User: The target is the signal-terminating phosphatase of CheR-mediated methylation of methyl-accepting chemotaxis proteins, from Bacillales: MHLFERLGEFKLDVLKEVGNIGAGNAATALSRLLNRPIDMAVPKVRLLPFEEIADEVGGAEHVVIAIYFRVEGDAPSHLFFMFDTDAAKRLLSHLEALPSDTSQCFNDMELSALSEIGNILAGSYLSSLADFTHMAMSPTVPQLAIDMAGAVLNYGIMQYGEMGDSALLIDTKFLQDCDEVQGTFFLIPDPDSFDKIFAALGVPFE

The starting binder is a nanobody: QVQLQESGGGLVQAGGSLRLSCAASGSRLRILGMGWYRQAPGKQREFVAISLLFLTRIAGSVKGRFTISRDNAKNTVYLQMNSLEPEDTAVYYCNVLTYAGEYWGQGTQVTVSA

In silico complex, binder last:
């Protein structure tokens, strides 16, 4: 099935604007979490087949930090945020309350901070999408995992059943003291949810 | 359309205590976090404390003296300020983060006399 062939250039432009608004709100919230200026690049929004997702994050065997949300409401979906352990350590080095640690292990405070960062980013993008579509879309409390990307994707299927055939990918980059930190969001609607979301994008509120 | 109601400021002698509160209200209120900043005369606004979903942070300059807490049912954040010093004199601003933006209170004056 080729759902991306059904997506018009107009709806991609709407999704770019959704991403811009979400990124702006996320940058503000992240700057409060980190107590320093955060600038976010304009996110890149793409539609990919589900089977290509692992390659986008470095392959199915690549170890990532993943934050998973179930999206409930009018268009049930799966939401993942994935980024590298090295990027995570660099990001966390600016939090005053966290110990400086070069190991690949994360302490409880670091895991809480990662969960907060994921919640800020996912919530901001999802809130922007929900506002544009006038849909109820609510994320659950996030679940954090550090595992191979393929294992993380399979975990979502095992917990909540089938994912749809396509993923909406939002590449997120932000600048912190001239360093770039990158992570990737995947919104994977359930099979019946994709058409609801994209139909709603064609009818802007007001 | 988030409205913030701040209270608890005032004049106190050094060594004393104050408790600030900030209640948020509004339609479709999706609060990510709540916190406090302060601005002394002639200085830049500075971070004091923030309470998020998974993490609470307190500025090093007030750690051990100030405590932040939150009542999610009332959408209210509190700042307990103990062992107050004259350098704590400032306007204290409530900051509320939502997934769609941030909001600032009008500020409450805290004055600590020697």
């Amino acid at each position: 099935m080729h759902l991306f062939e059904r997506l018009g250039e107009f709806k991609l432009d709407v999704l770019k604007e959704v991403g811009n608004i979400g990124a702006g709100n996320a940058a503000t919230a992240l700057s409060r979490l980190l107590n320093r200026p955060i600038d976010m690049a304009v996110p890149k929004v793409r539609l990919l087949p589900f089977e290509e997702i692992a390659d986008e994050v470095g392959g199915a065997e690549h170890v990532v930090i993943a934050i998973y949300f179930r999206v409930e409401g009018d268009a049930p979906s799966h939401l993942f945020f994935m980024f590298d352990t090295d990027a995570a350590k660099r990001l966390l080095s600016h939090l005053e309350a966290l110990p400086s640690d070069t190991s690949q292990c994360f302490n409880d405070m670091e895991l809480s901070a990662l969960s907060e960062i994921g919640n800020i980013l996912a919530g901001s993008y999802l809130s922007s999408l929900a506002d544009f579509t006038h849909m109820a879309m609510s994320p659950t409390v996030p679940q954090l995992a550090i595992d191979m990307a393929g294992a993380v994707l399979n975990y979502g299927i095992m917990q909540y059943g089938e994912m749809g055939d396509s993923a909406l990918l939002i590449d997120t980059k932000f600048l912190q003291d001239c360093d770039e930190v990158q992570g990737t969001f995947f919104l994977i609607p359930d099979p019946d949810s994709f058409d609801k979301i994209f139909a709603a994008l064609g009818v802007p509120f007001e | 359309q988030v409205q913030l109601q701040e209270s608890g400021g005032g004049l106190v002698q050094a060594g004393g205590s104050l408790r600030l509160s900030c209640a948020a209200s509004g339609s479709r209120l999706r609060i990510l976090g709540m916190g406090w900043y302060r601005q002394a005369p002639g200085k830049q606004r500075e971070f004091v404390a923030i309470s998020l979903l998974f993490l609470t942070r307190i500025a090093g300059s007030v750690k051990g003296r100030f405590t932040i807490s939150r009542d999610n049912a009332k959408n209210t954040v509190y700042l307990q300020m103990n062992s107050l010093e004259p350098e704590d004199t400032a306007v204290y601003y409530c900051n509320v983060l939502t997934y769609a933006g941030e909001y600032w209170g009008q500020g409450t004056q805290v004055t600590v006399s020697a």

Where do they meet?

Model: Everything said here about structures and binding is computed, not measured. Numbering runs sequentially along each chain rather than following an antibody scheme.

The site is mostly helical. The binder's CDR2 loop hydrogen-bonds through its backbone to target E116 and surrounds it with hydrophobic side chains. CDR3 and framework residues Y37 and W104 gather around target R32, while binder Y99 lies against target N119, G123 and S124. CDR1 reaches target I120, S127 and D131.

User: Does L52->Y with F54->L in the binder improve binding, or is it a liability?

Model: It's predicted to be a major liability, so the starting design remains the baseline. In CDR2, L52 rests against target L33 and E116, and F54 covers target S112, S115, E116 and P142. The mutant has no reliable placement on the target. Tyrosine may crowd one spot while leucine underfills the other, but their effects can't be separated.

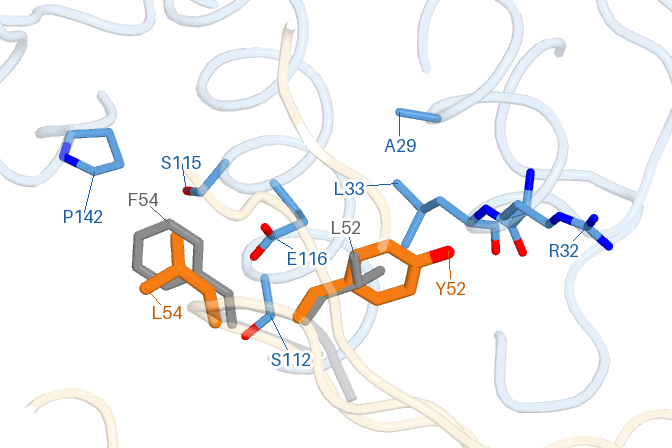
F54->L and L52->Y near target L33, S112, E116 and P142, with old side chains gray, new ones orange and target residues blue. Here and below, any dashes link polar atoms that lie close in one sampled model; some don't hold up in repeat predictions, and the text doesn't count them.

User: Is binding better after L32->I, or not?

Model: Better, yes, in the prediction, and this mutant becomes the baseline. Both side chains touch target I120 from CDR1. Isoleucine is similarly hydrophobic but branches closer to the backbone; the contacts don't explain the gain.

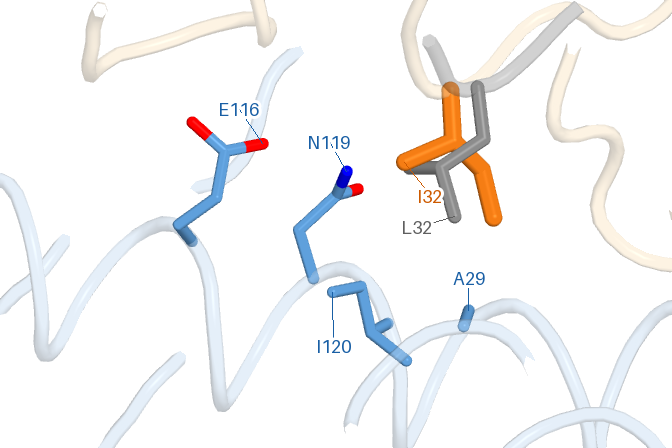
L32->I beside target A29, E116, N119 and I120.

User: Do R30->Q, L53->R and Y99->T compromise recognition of the target?

Model: Yes, predicted recognition is severely compromised. In the baseline, binder R30 hydrogen-bonds to target S127, the L53 backbone to target E116, and Y99 to target N119. No convincing complex emerges for the mutant. Threonine probably can't span the surface that tyrosine covers, though any of the three changes could contribute.

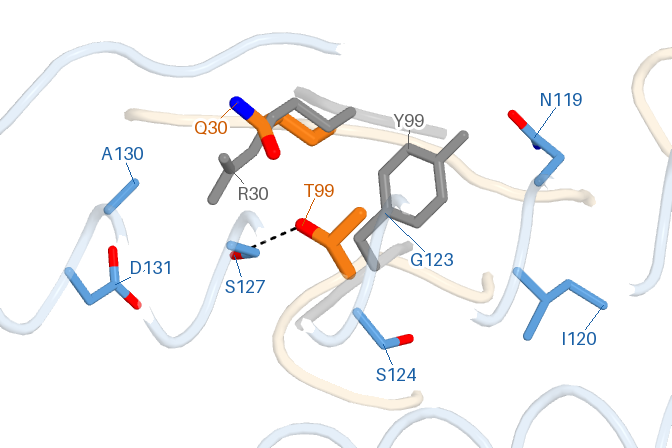
Y99->T and R30->Q with target N119, G123, S124, S127 and D131.

User: I'm worried R30->V, L53->W and G101->S might wreck binding. Should I be?

Model: No, they're expected to enhance it, and all three join the baseline. In CDR2, W53 keeps the backbone bond to target E116 and adds packing against target N119. V30 gives up the bond to target S127, and S101 in CDR3 loses a glancing contact with target N25.

Elsewhere, binder Y99 gains a backbone hydrogen bond with target S124 and binder E102 settles against target R32, while binder I32 leaves target I120. The broad tryptophan ring is a plausible source of the gain, but this mutant doesn't isolate it.

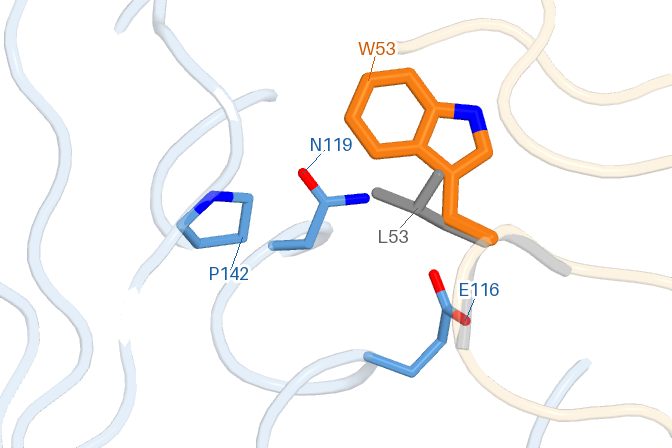
L53->W beside target E116, N119 and P142.

User: After I50->Y, L52->Y and E102->D, does the binder attach better than before?

Model: No, it's predicted to attach far less well. Binder I50 and E102 both touch target R32, the latter with a salt bridge, and L52 meets target L33. The mutant can't be placed with confidence. Two tyrosines may overcrowd this patch, and aspartate keeps the charge but has less reach.

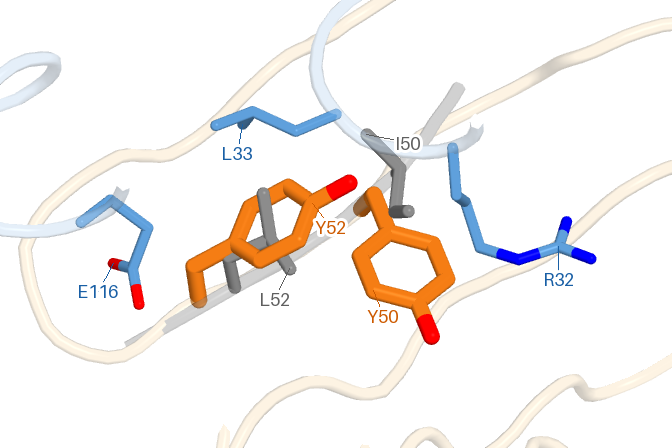
L52->Y and I50->Y near target R32, L33 and E116.

User: Do L52->W, F54->S and R57->Y improve binding, or are they a liability?

Model: They're a serious liability, as modelled. These CDR2 changes put a bulky ring where leucine meets target L33, remove the phenyl ring beside target P142, and replace the arginine that bonds to target L33's backbone. Any of these might unseat the loop, but there is no dependable pose to show which.

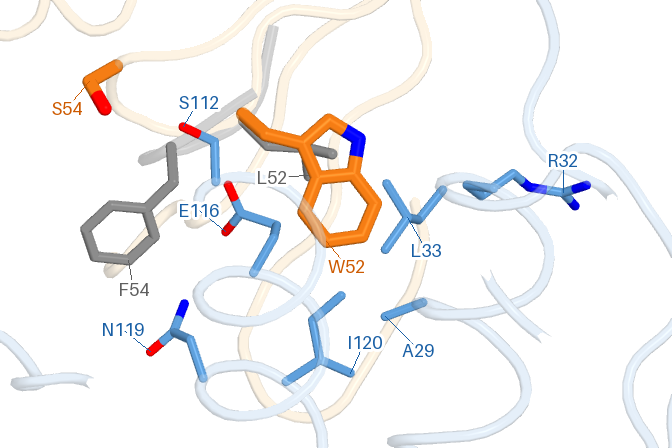
F54->S and L52->W, laid onto the baseline pose, near target L33, S112, E116 and I120.

User: Is binding better after I50->K, N95->W and Y99->Q, or not?

Model: It's not; computed binding is much worse. Binder I50 lies against target R32, which N95 in CDR3 only grazes. Lysine could repel that arginine and tryptophan could crowd it, while glutamine removes the ring over target N119 and G123. These remain inferences, since the mutant's position is uncertain.

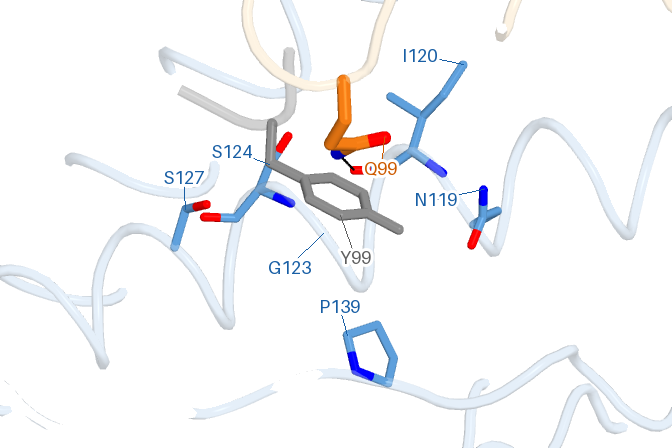
Y99->Q with target N119, G123, S124 and S127.

User: Does W53->N compromise recognition of the target?

Model: Yes, predicted recognition is compromised, so W53 stays. The backbone bond to target E116 survives, but packing against target N119 disappears. Binder F54 also loses its packing with target S112, as does binder E102 with target R32. This single change suggests that the large ring both covers target surface and steadies other contacts.

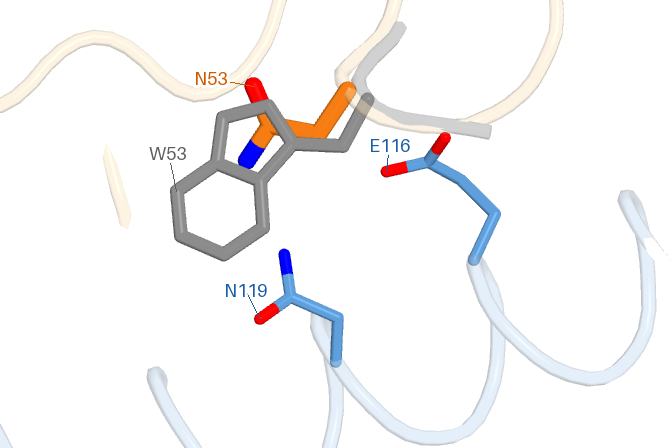
W53->N beside target E116 and N119.

User: I'm worried F54->I and E102->Y might wreck binding. Should I be?

Model: Yes, binding is predicted to worsen sharply. Binder F54 nestles among target S112, S115, E116, N119 and P142, and E102 pairs with target R32. The mutant yields no trustworthy complex. Isoleucine lacks the flat aromatic face and tyrosine lacks the negative charge, so both patches may suffer.

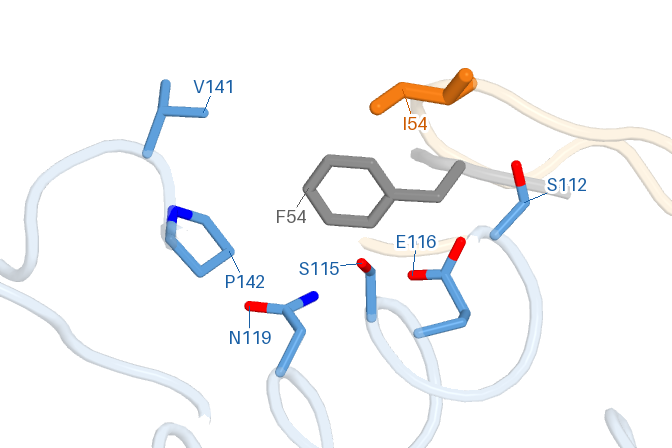
F54->I, laid onto the baseline pose, among target S112, S115, E116, N119 and P142.

User: Could you say whether the binder attaches better after Y99->H?

Model: It's expected to attach far less well. Binder Y99 hydrogen-bonds to target N119, lies over target G123 and has a backbone bond with target S124. Histidine alone is enough to leave the binder without a reliable pose. Glycine leaves room for a ring on a helix surface, and the smaller, more polar histidine probably can't both fill that space and reach target N119.

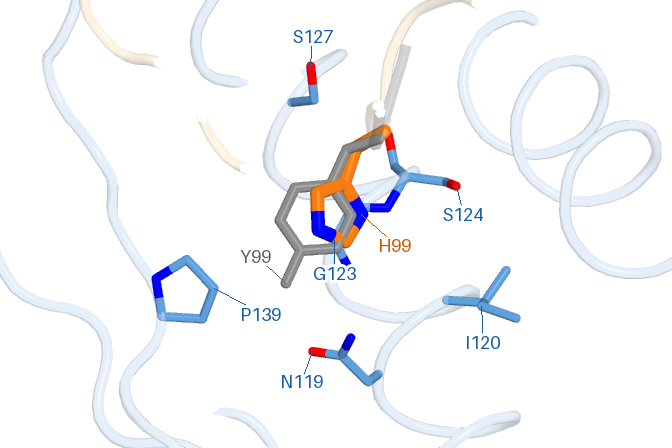
Y99->H with target N119, I120, G123 and S124.

User: Do L55->P, R57->T and E102->D improve binding, or are they a liability?

Model: They're a large predicted liability. In CDR2, L55 touches target M109 and A113 and bonds through its backbone to target E116. Proline has no backbone NH to donate, and the shorter threonine and aspartate may fall short of target L33 and R32, respectively. The mutant's placement is too uncertain to check these ideas.

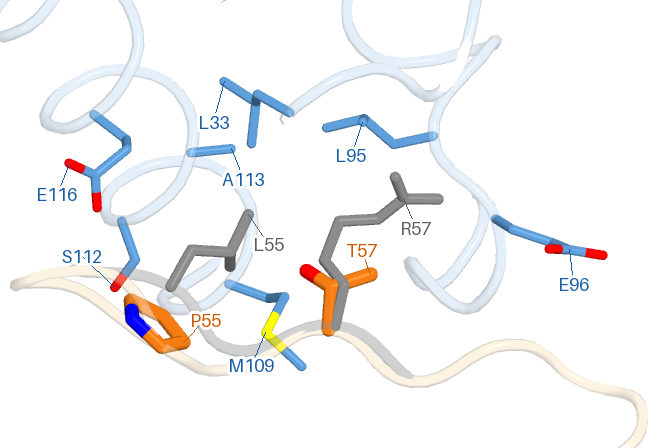
L55->P and R57->T, laid onto the baseline pose, near target L33, L95, M109, A113 and E116.

User: Is binding better after L97->I and A100->S, or not?

Model: No, it's modelled as worse. In CDR3, I97 still meets target A29 and R32, while S100 brushes target N25 and S127 as alanine does, and now target D131 too. Such similar contacts don't account for the decline.

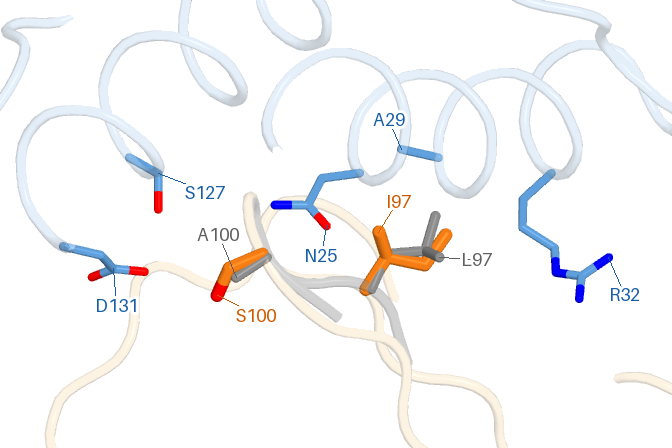
L97->I and A100->S with target N25, A29, R32, S127 and D131.

User: Do Y99->N, A100->F and E102->R compromise recognition of the target?

Model: Yes, heavily, according to the prediction. CDR3 loses its ring over target G123, gains bulk near target N25 and S127, and presents a positive charge to target R32 in place of a salt-bridge partner. Lost packing and repulsion could both explain why no credible pose appears.

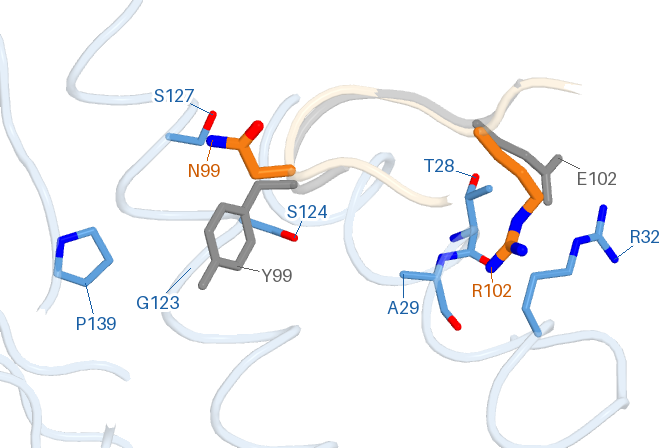
Y99->N and E102->R, laid onto the baseline pose, near target T28, R32, G123 and S124.

User: Should I worry that L52->A and Y99->Q might wreck binding?

Model: Yes, binding is predicted to be far weaker. Alanine offers less surface to target L33 and E116, and glutamine can hydrogen-bond but has no ring to lay over target G123. The complex is left unresolved, plausibly because both loops lose packing.

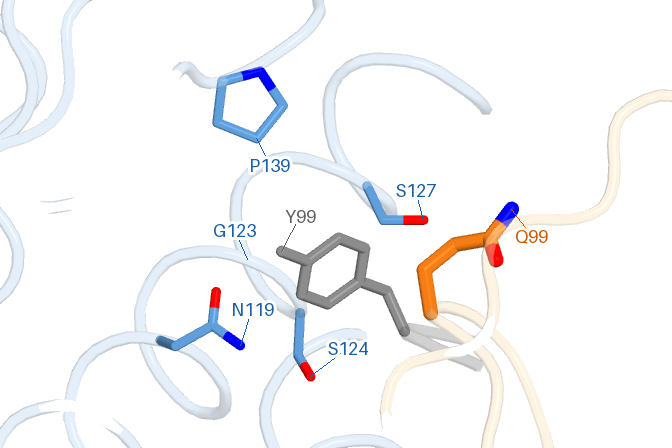
Y99->Q, laid onto the baseline pose, with target N119, G123 and S124.

User: With W53->L, R57->Y and Y99->P, does the binder attach better than before?

Model: No, computed attachment is much poorer. The changes remove both aromatic rings touching target N119, along with the arginine bonded to target L33. Proline may also distort CDR3, though the mutant has no well-defined pose to inspect.

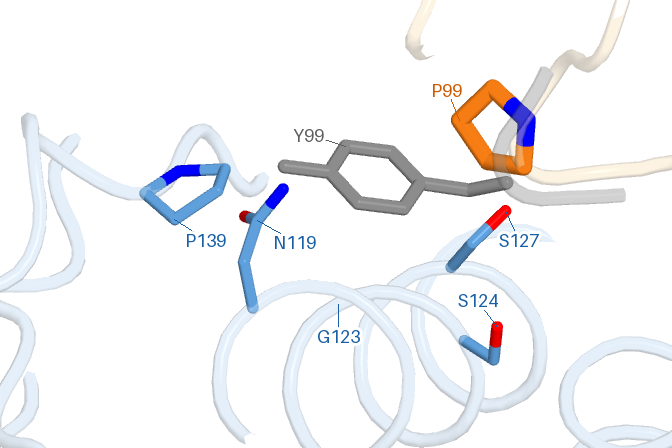
Y99->P, laid onto the baseline pose, with target N119, G123 and S124.

User: Do L52->I, R57->F and L97->T improve binding, or are they a liability?

Model: They're a severe liability in the prediction. Binder L52 and R57 meet target L33, and L97 rests on target A29 and R32, so all three changes affect one helix. Phenylalanine can't make arginine's hydrogen bond, and the other two may pack less well. The mutant's own contacts can't be read reliably.

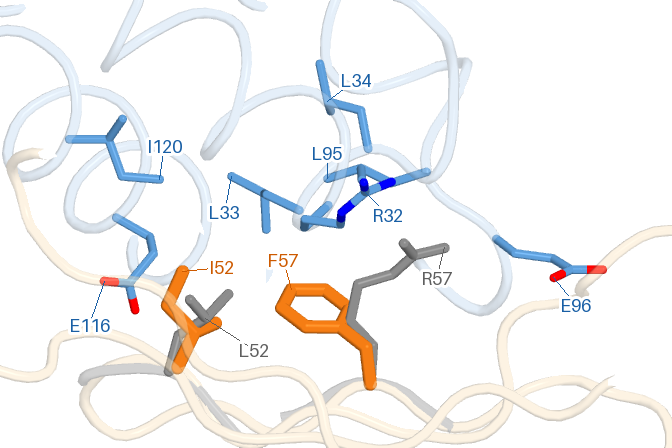
R57->F and L52->I, laid onto the baseline pose, near target R32, L33, L95 and E116.

User: Is binding better after L52->M and A100->T, or not?

Model: Better, yes, as predicted, and both changes enter the baseline. M52 keeps contact with target E116 and trades target L33 for I120, while binder L55 and R57 now lean on target L33. T100 only skims target N25, S127 and D131. Flexible, unbranched methionine may suit this hydrophobic gap, although threonine's share can't be separated out.

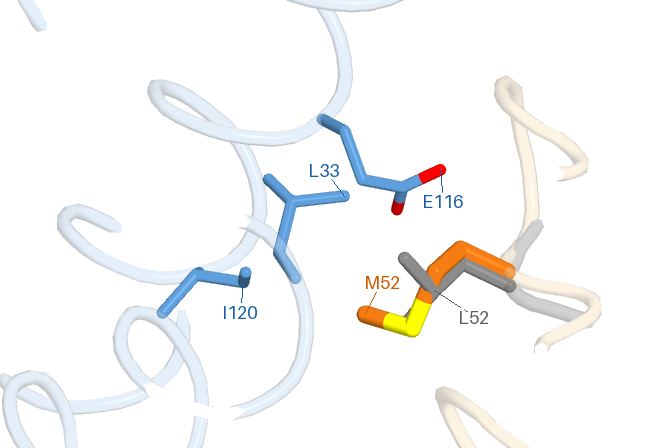
L52->M beside target L33, E116 and I120.

User: Which design is best overall?

Model: The one carrying R30->V, L32->I, L52->M, L53->W, A100->T and G101->S. It has a confidently modelled interface and is predicted to bind far better than the start.

Its sequence is: QVQLQESGGGLVQAGGSLRLSCAASGSRLVIIGMGWYRQAPGKQREFVAISMWFLTRIAGSVKGRFTISRDNAKNTVYLQMNSLEPEDTAVYYCNVLTYTSEYWGQGTQVTVSA

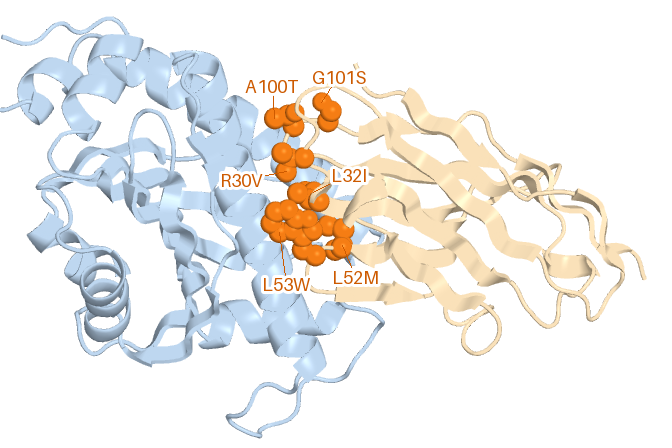
The whole final complex, with the target pale blue, the binder pale orange and side chains that differ from the start as orange spheres.

User: What does this target want from a binder?

Model: The predictions favor large aromatics around target N119. Single changes give the clearest evidence: binder Y99 does far better than histidine, and W53 better than asparagine. Isoleucine is also preferred to leucine at binder position 32, for unclear reasons.

Around target E116, they favor backbone hydrogen bonds from binder positions 53 to 55, with a flexible hydrophobic M52, aromatic F54 and aliphatic L55 alongside, and R57 reaching target L33's backbone. Around target R32, they favor an acidic binder E102 and packing from I50, L97, Y37 and W104. These preferences are less certain, since they rest on contacts and combined changes.

The predictions argue against shrinking the binder's rings at 53 or 99. In combinations, they also disfavor aromatics at 52, losing the ring at 54, proline at 55, replacing R57, and shortening or removing the acid at 102.